# A minibinder for an MmcB-related protein

The target is a protein related to the DNA repair protein MmcB.

Target sequence: MKTLDIIQGFCDHVFRDKKGNRIFPNIFVGKWEADLLEVTRSRLTYEYEVKVSRCDFHKDKKKSDKYGKNKFDVVTSGQRTNYFYYIVPKSLIKPDEVPDFAGLIYAYEGSVQCYSLEKGRYAVKRIFFEVVKPAQKVSDMKADDNFIRKLDLSMYYRYHQMRRDNYKNKE

Starting minibinder, 63 residues: NSDDMFSEAEVKALNRLFALVGDDDETLRQVMKRYKERKPDDDLTEEEVMAIFEEALAEVRAQ

Predicted structure:
């Protein structure tokens, strides 16, 4: 299971099961890129960080910005998102290995039986997500209209860049 | 494809509907057509989805 599979699977999970919530893959929140940012209908914010290897997970504990500021200090500063979660393939990381402030979500593959008028009954693969450790709230800040507008605008520009790239590559 | 975007609640209800209709694919098709027309654009519980399915099923069987 690769990082892109988890990111796409989580976006689809939000679209299917959390109508009205916004999900932003690979987006900057301040000076740090989040793998996923979710903004709920009630303006709460969730950062998700995807780790697909134990090596990559343990490197995260040592990350600093260009000013030497520890990543975990940034996450717990009260100036970023309300909640922070790791998403990992099931059982890659145990709950007691994550910082106390962080939540943990297991991603695992499965299938569901679906229906379409064109295909009738058919099986489709999905990635399922299970919260195995809830995150502590690390910020009381709600997303305001300007914050959301900038995120939406980023997706609008990214969409059009993808359209241009697809147009150039349609051979 | 929007057809692959059934919620967890919808999938659970759909599997119950499959059991109710068995191999009767035409009845299933008619129930699902009505469901698509009637479902709100909001998060439904499994039981709310089943209520729509059961109403549609009764209508189809009454013909």
């Amino acid at each position: 299971m690769k990082t892109l599979d988890i990111i796409q699977g989580f976006c689809d999970h939000v679209f299917r099961d959390k109508k009205g919530n916004r999900i932003f893959p690979n987006i900057f929140v301040g000076k740090w890129e989040a793998d996923l940012l979710e903004v709920t209908r009630s303006r709460l914010t969730y950062e998700y960080e995807v780790k697909v290897s134990r090596c990559d997970f343990h490197k995260d504990k040592k990350k600093s910005d260009k000013y030497g500021k520890n990543k975990f200090d940034v996450v717990t500063s009260g100036q970023r998102t309300n909640y922070f979660y790791y998403i990992v393939p099931k059982s890659l990381i145990k709950p007691d290995e994550v910082p106390d402030f962080a939540g943990l979500i297991y991603a695992y593959e499965g299938s569901v039986q679906c229906y379409s008028l064109e295909k009738g009954r058919y099986a489709v693969k999905r990635i399922f997500f299970e919260v195995v450790k809830p995150a502590q709230k690390v910020s009381d800040m709600k997303a305001d209209d300007n914050f959301i507008r900038k995120l939406d605008l980023s997706m609008y520009y990214r969409y059009h860049q993808m359209r241009r790239d697809n147009y150039k590559n349609k051979e | 494809n929007s057809d692959d975007m059934f919620s967890e609640a919808e999938v659970k209800a759909l599997n119950r509907l499959f059991a109710l209709v068995g191999d009767d694919d035409e009845t299933l098709r008619q129930v699902m057509k009505r469901y698509k027309e009637r479902k709100p654009d909001d998060d439904l519980t499994e039981e709310e989805v089943m209520a729509i399915f059961e109403e549609a099923l009764a209508e189809v069987r009454a013909q």

The site combines an uncharged patch, made of target V112, C114, Y115 and L117, with many charged side chains. The target's strands supply K119, R121 and R126, a helix supplies R16 and D17, and loops add K18, K19 and R41.

In the starting design, the binder's N-terminal loop lies against target R16, C114, Y122 and R126. Helices 1 and 2 cover much of the uncharged patch and reach target R121, while a later binder loop meets target K19 and R41.

All structures and binding outcomes here are predictions from modelling, not measurements. Each candidate is made from the running best and compared with it.

## The binder's loops and the start of helix 1

Candidate 1, S2N+F6N+D43N, renders the binder more potent at binding the target in the prediction. Binder F6 originally rests against target C114 and Y115. N6 keeps the C114 contact and the backbone hydrogen bond to target R126, and it trades packing against Y115 for a hydrogen bond to that residue's backbone. An amide suits an exposed strand backbone because it can both donate and accept hydrogen bonds.

Binder N43 keeps the hydrogen bond that D43 makes to the backbone of target K19 and also leans on target K18. Position 2 has no lasting contact in either form, though neighbouring D3 gains a salt bridge to target K119 and a backbone hydrogen bond to target Y122. No mutation can be credited alone, and all three are carried forward.

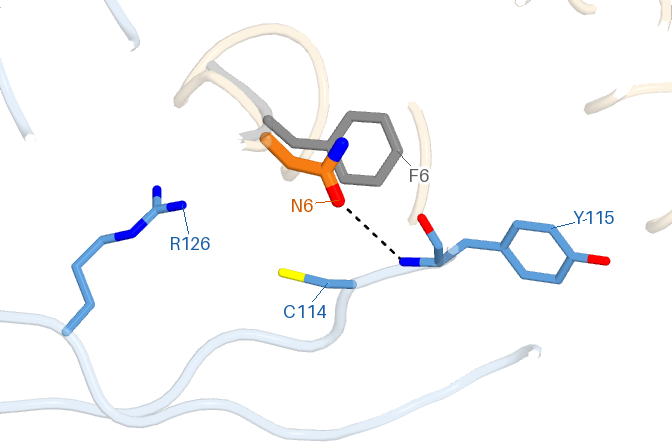
F6N beside target C114, Y115 and R126, with the old side chain in gray, the new one in orange and target residues in blue. Each close-up shows one of several predicted models, with close polar atoms joined by dashes; only those that persist from model to model count as bonds in the text.

For candidate 2, D4N+K33H, the predicted affinity comes out even with the running best. In the running best, binder D4 forms salt bridges with target R16 and R126 and sits against target V124. Neutral N4 gives these up and only grazes the target. On helix 2, H33 settles against target L117, which K33 hardly reaches. A loss and a gain may be cancelling, and neither mutation is kept.

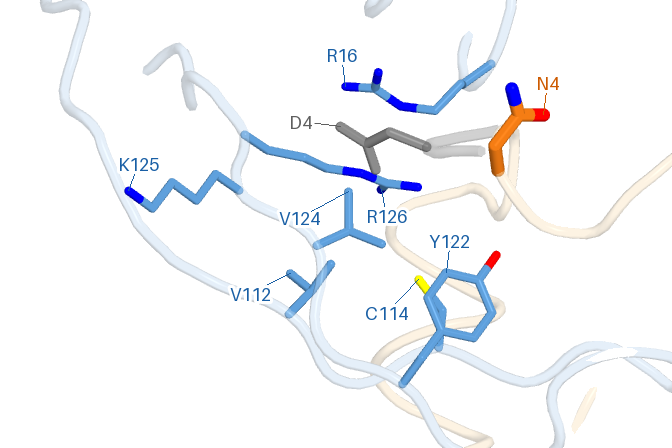
D4N, with target residues including R16, Y122, V124 and R126.

After E8Q, candidate 3 is expected to hold on to the target about as tightly as the running best does. Binder E8 makes a backbone hydrogen bond to target D17, with the two negative charges close together. Q8 keeps the bond, removes the charge and adds a hydrogen bond to target R126. This looks favourable, so the contacts do not explain the lack of a gain. E8 stays.

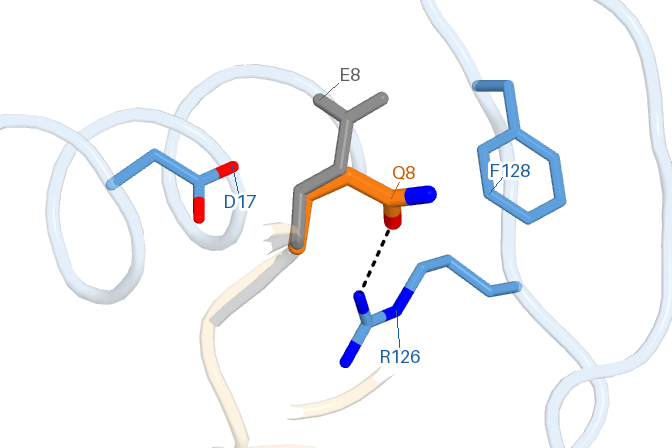
E8Q beside target D17, R126 and F128.

Candidate 4, E8A+L14N+N43V, is predicted to make the binder less potent. Binder A8 retains the backbone bond to target D17. Binder L14 lies across target C114 and Y115, whereas polar N14 only brushes target Q113. V43 touches target D17 and K19 but cannot make the amide's hydrogen bond to the K19 backbone. Lost hydrophobic cover and the lost bond are both plausible causes, and the candidate is dropped.

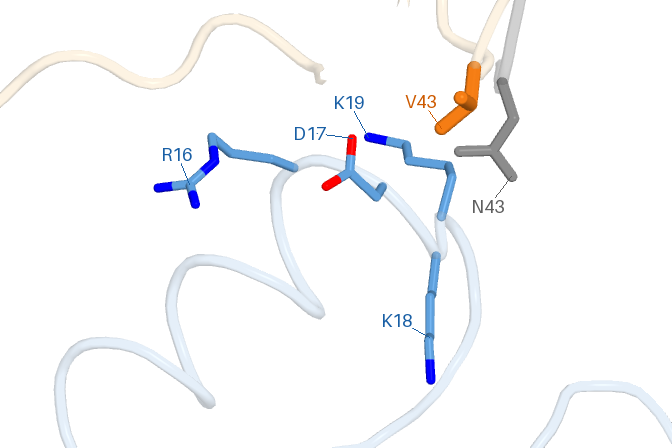
N43V beside target R16, D17, K18 and K19.

## Helix 2 and the loop that follows it

The computed affinity of candidate 5, L28F+N43M, comes out far behind the running best. Binder F28 contacts target Y115 and R121, as the leucine does. M43 rests on target D17 and K19 and, like valine, lacks the hydrogen bond to the K19 backbone. Elsewhere, binder D42 loses its salt bridge to target R41, binder N6 leaves target C114, and binder D3 loses its backbone bond to target Y122. Such scattered losses suggest that the bulkier ring, the altered loop or both shift how the binder sits. Neither mutation is kept.

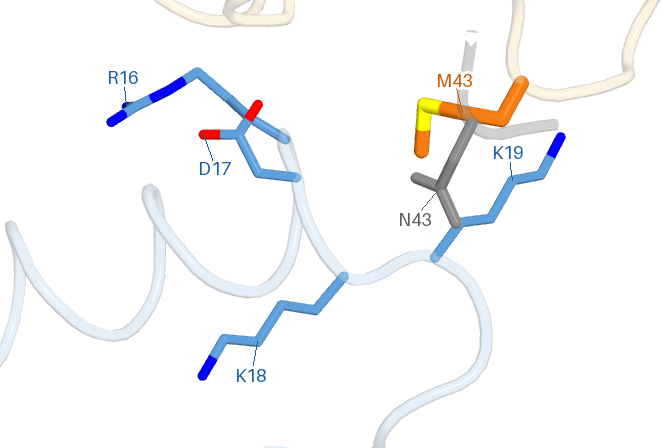
N43M beside target R16, D17, K18 and K19.

With D41E, candidate 6 is modelled as holding the target about as tightly as the running best does. Binder D41 forms a salt bridge with target K19, while the longer E41 finds no regular partner. Binder K39 also ceases to lie near the like charge of K19, which may offset the loss, or the bridge may simply be worth little. D41 stays.

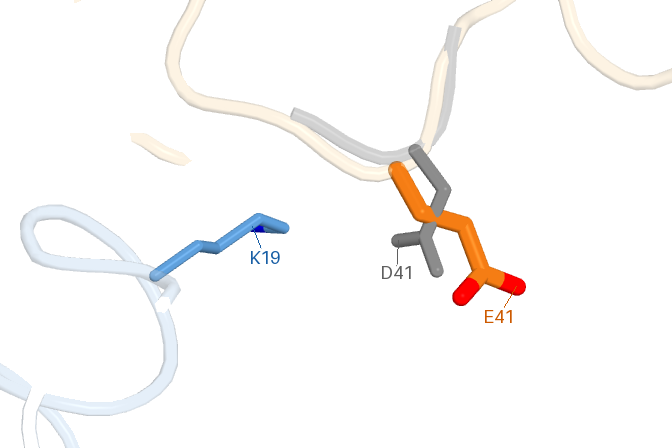
D41E beside target K19.

Candidate 7, M32K, renders the binder far less potent in the prediction. Binder M32 lays its flexible, nonpolar side chain against the ring of target Y115. The variant cannot be placed reliably on the target, so its contacts are unknown. A reasonable inference is that a charged group is costly to bury at this part of the uncharged patch. M32 is retained.

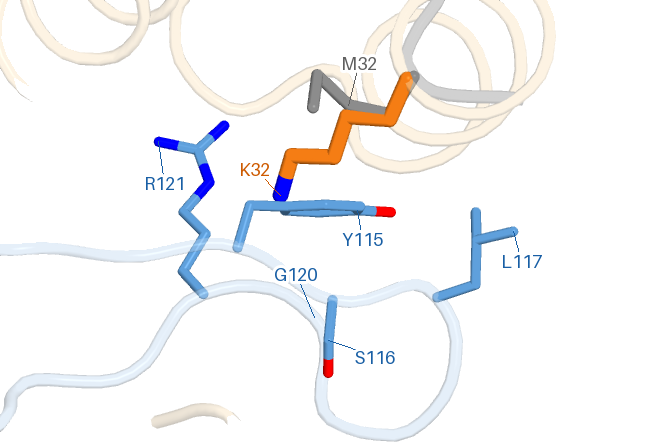
M32K, with the variant laid onto the earlier design's pose, near target Y115, L117 and R121.

## The N-terminal loop against target R16 and R126

Set against the running best, the predicted affinity of candidate 8, M5F+N6Q, comes out ahead. Binder M5 packs against target F15 and R16, whereas F5 only skims R16. Q6 does what N6 does, touching target C114, bonding to the backbone of target Y115 and making a backbone hydrogen bond to target R126. The longer amide might reach its partner with better geometry, but the contacts do not account for the gain or show which mutation supplies it. Both enter the running best.

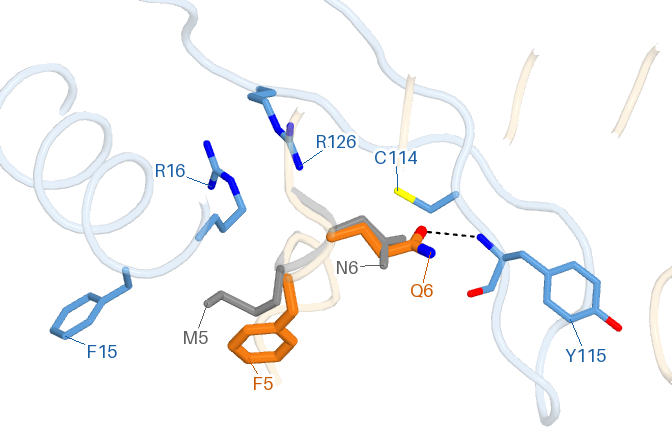
N6Q and M5F among target F15, R16, C114, Y115 and R126.

After Q6P+E8D+R29Q, candidate 9 is expected to hold the target more loosely than the running best does. Binder P6 keeps the contacts with target C114 and R126 but has no amide to offer the backbone of target Y115. D8 gains a salt bridge to target R126 and packing against target D17 and F128, while staying near the like charge of D17. Binder position 29 remains at the fringe.

The salt bridges from binder D3 to target K119 and from binder D4 to target R16 also disappear. Proline may constrain the loop enough to outweigh the new contacts, although its effect is not isolated. The candidate is set aside.

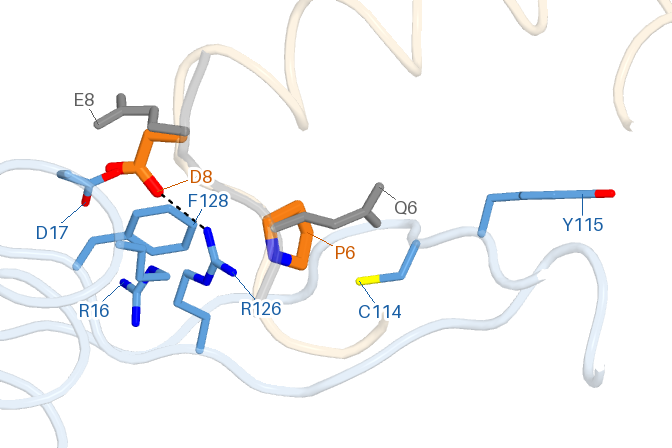
E8D and Q6P, with target residues including D17, C114, Y115, R126 and F128.

Candidate 10, D4E, leaves the binder less potent according to the model. Binder D4 pairs with target R16 and R126, makes a backbone hydrogen bond to R16 and fits against target V124. E4 has none of these contacts and only glances off target Y122. The charge is unchanged, so the extra methylene probably carries the carboxylate out of position. N4 loses the salt bridges too, with no net predicted cost, but there K33H may compensate. D4 stays.

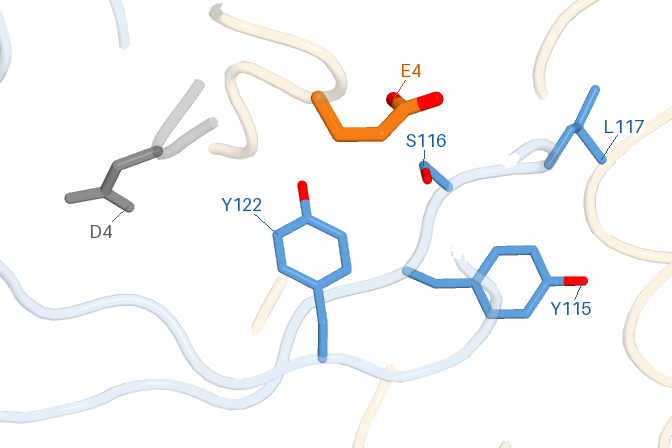
D4E, with the old binder laid onto the new pose, near target Y115, S116, L117 and Y122.

## The helices against target Y115, L117 and R121

The modelled affinity of candidate 11, L28Q+M32L, falls far behind the running best. Binder L28 fits against target Y115 and R121, while Q28 scarcely meets either, and binder D25 loses its salt bridge to R121. L32 still rests on target Y115. The contacts point to the polar side chain at position 28, though a poorer fit of branched leucine at 32 cannot be excluded. Both mutations are discarded.

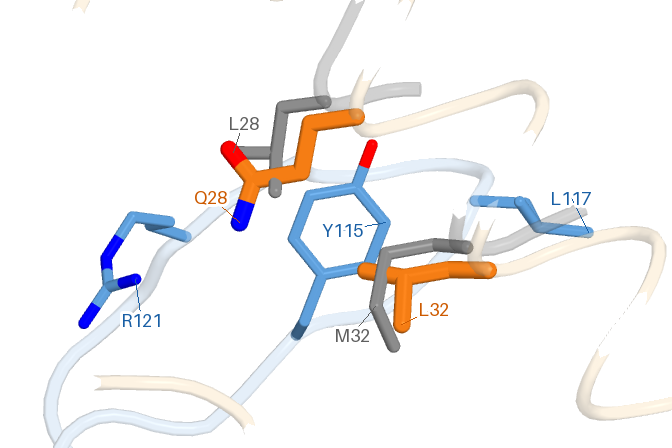
L28Q and M32L beside target Y115, L117 and R121.

With E8L+F18A, candidate 12 is predicted to grip the target more loosely than the running best does. Binder L8 keeps the backbone bond to target D17, as glutamine, alanine and aspartate do. The ring of binder F18 lies against target R121, whose long side chain and flat end offer a good packing surface, and A18 is too short to do likewise. The salt bridges from the binder's N-terminal loop to target K119 and R16 are also lost. Removing the ring is a likely cause, but L8 may contribute, and neither is kept.

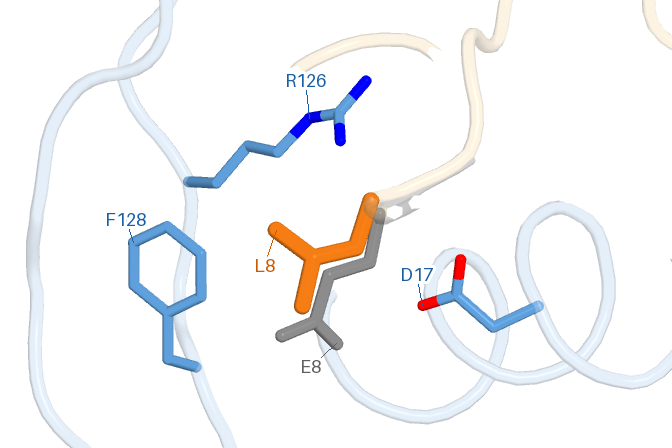
E8L beside target D17, R126 and F128.

Candidate 13, F18L+D25S, lowers the binder's predicted potency. Binder L18 still packs against target R121, but short, neutral S25 cannot replace the salt bridge from D25 to that arginine. The backbone hydrogen bond from binder G22 to R121 goes as well. This suggests that the arginine needs polar partners as well as nonpolar cover, although leucine may also be an imperfect substitute for the ring. F18 and D25 remain.

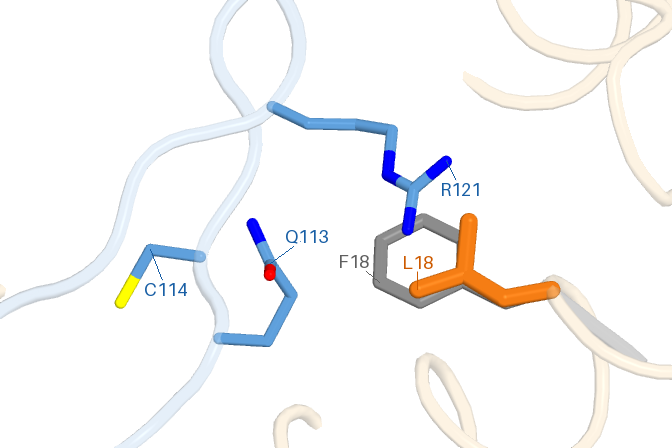
F18L beside target Q113, C114 and R121.

For candidate 14, K36F, the computed affinity comes out ahead of the running best. Binder K36 hardly reaches target L117, whereas F36 packs against it. The ring probably helps by extending the hydrophobic face of helix 2 one turn beyond L28 and M32. The salt bridge from binder D41 to target K19 is lost, along with the close approach of binder K39 to that lysine. As the only mutation, K36F earns the credit and is carried forward.

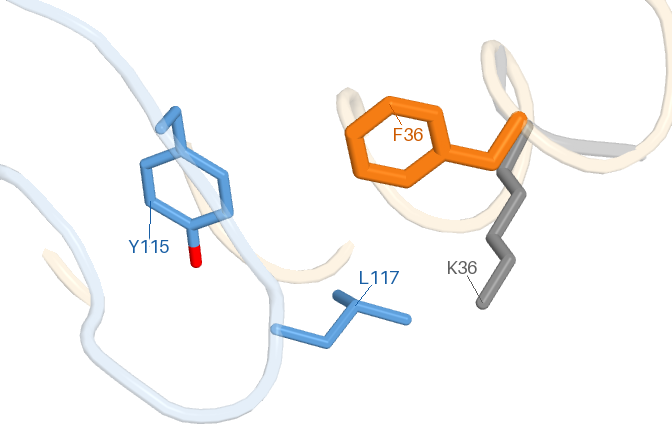
K36F beside target Y115 and L117.

## Binder positions near target V124, K19 and R121

After N2T+D41K, candidate 15 is expected to hold on about as tightly as the running best does. Binder N2 only brushes target V124, and T2 has no lasting contact. Binder position 41 just grazes target K19 with either charge, which may be why the reversal matters so little. The running best is unchanged.

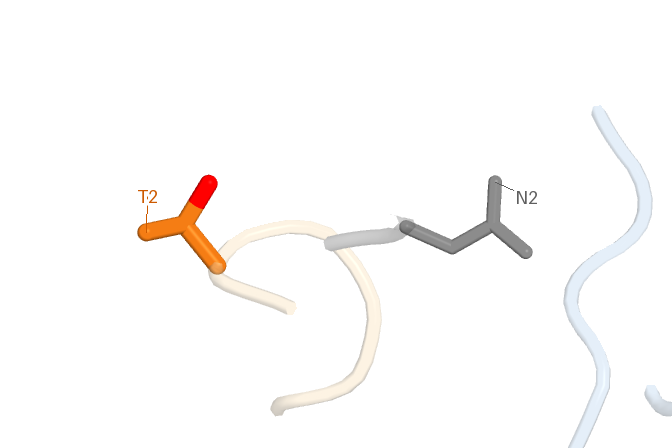
N2T, with the old binder laid onto the new pose and no target residue close enough to be drawn.

Candidate 16, V21I, renders the binder neither more nor less potent in the prediction. Both side chains on helix 1 make only a glancing contact with target R121, so the added carbon appears to bury little new surface. V21 stays.

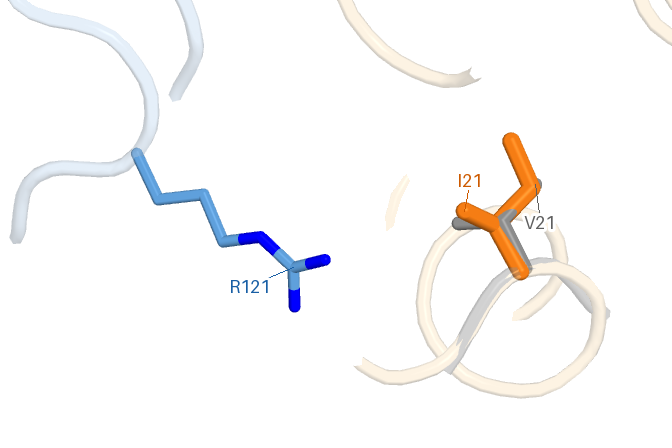
V21I beside target R121.

## The whole interface

The overall best design is candidate 14, which differs from the start by S2N+M5F+F6Q+K36F+D43N. It is predicted to bind far better than the starting design, and its interface is modelled with confidence.

Final sequence: NNDDFQSEAEVKALNRLFALVGDDDETLRQVMKRYFERKPDDNLTEEEVMAIFEEALAEVRAQ

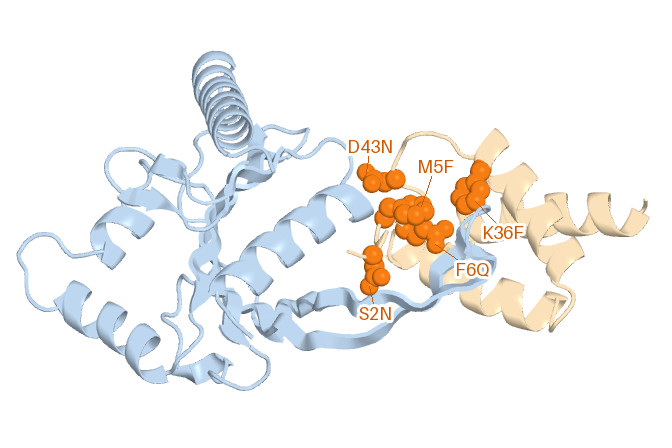
The final complex, with the target in pale blue, the binder in pale orange and the side chains that differ from the start as orange spheres.

The predictions favor a binder that covers the target's uncharged patch with nonpolar side chains: V11 on target V112, L14 on target C114 and Y115, L28 and M32 on Y115, and F36 on target L117. Around target R121 they favor packing from binder F18 and L28, an acid at position 25 and the backbone bond from G22.

In the binder's loops, they favor well-placed polar groups. These are a short acid at position 4 for target R16 and R126, an acid at 42 for target R41, and amides at 6 and 43 for the backbones of target Y115 and K19, although the evidence for the amides comes only from combined mutations. Binder positions 2, 21 and 41 tolerate the substitutions tried, and position 8 keeps its backbone bond with every side chain tested.

The clearest things to avoid are lysine at binder position 32 and a longer acid at 4. Combined mutations also caution against polar residues at 14 or 28, a bulky ring at 28, proline at 6, alanine at 18, loss of the acid at 25 and nonpolar residues at 43.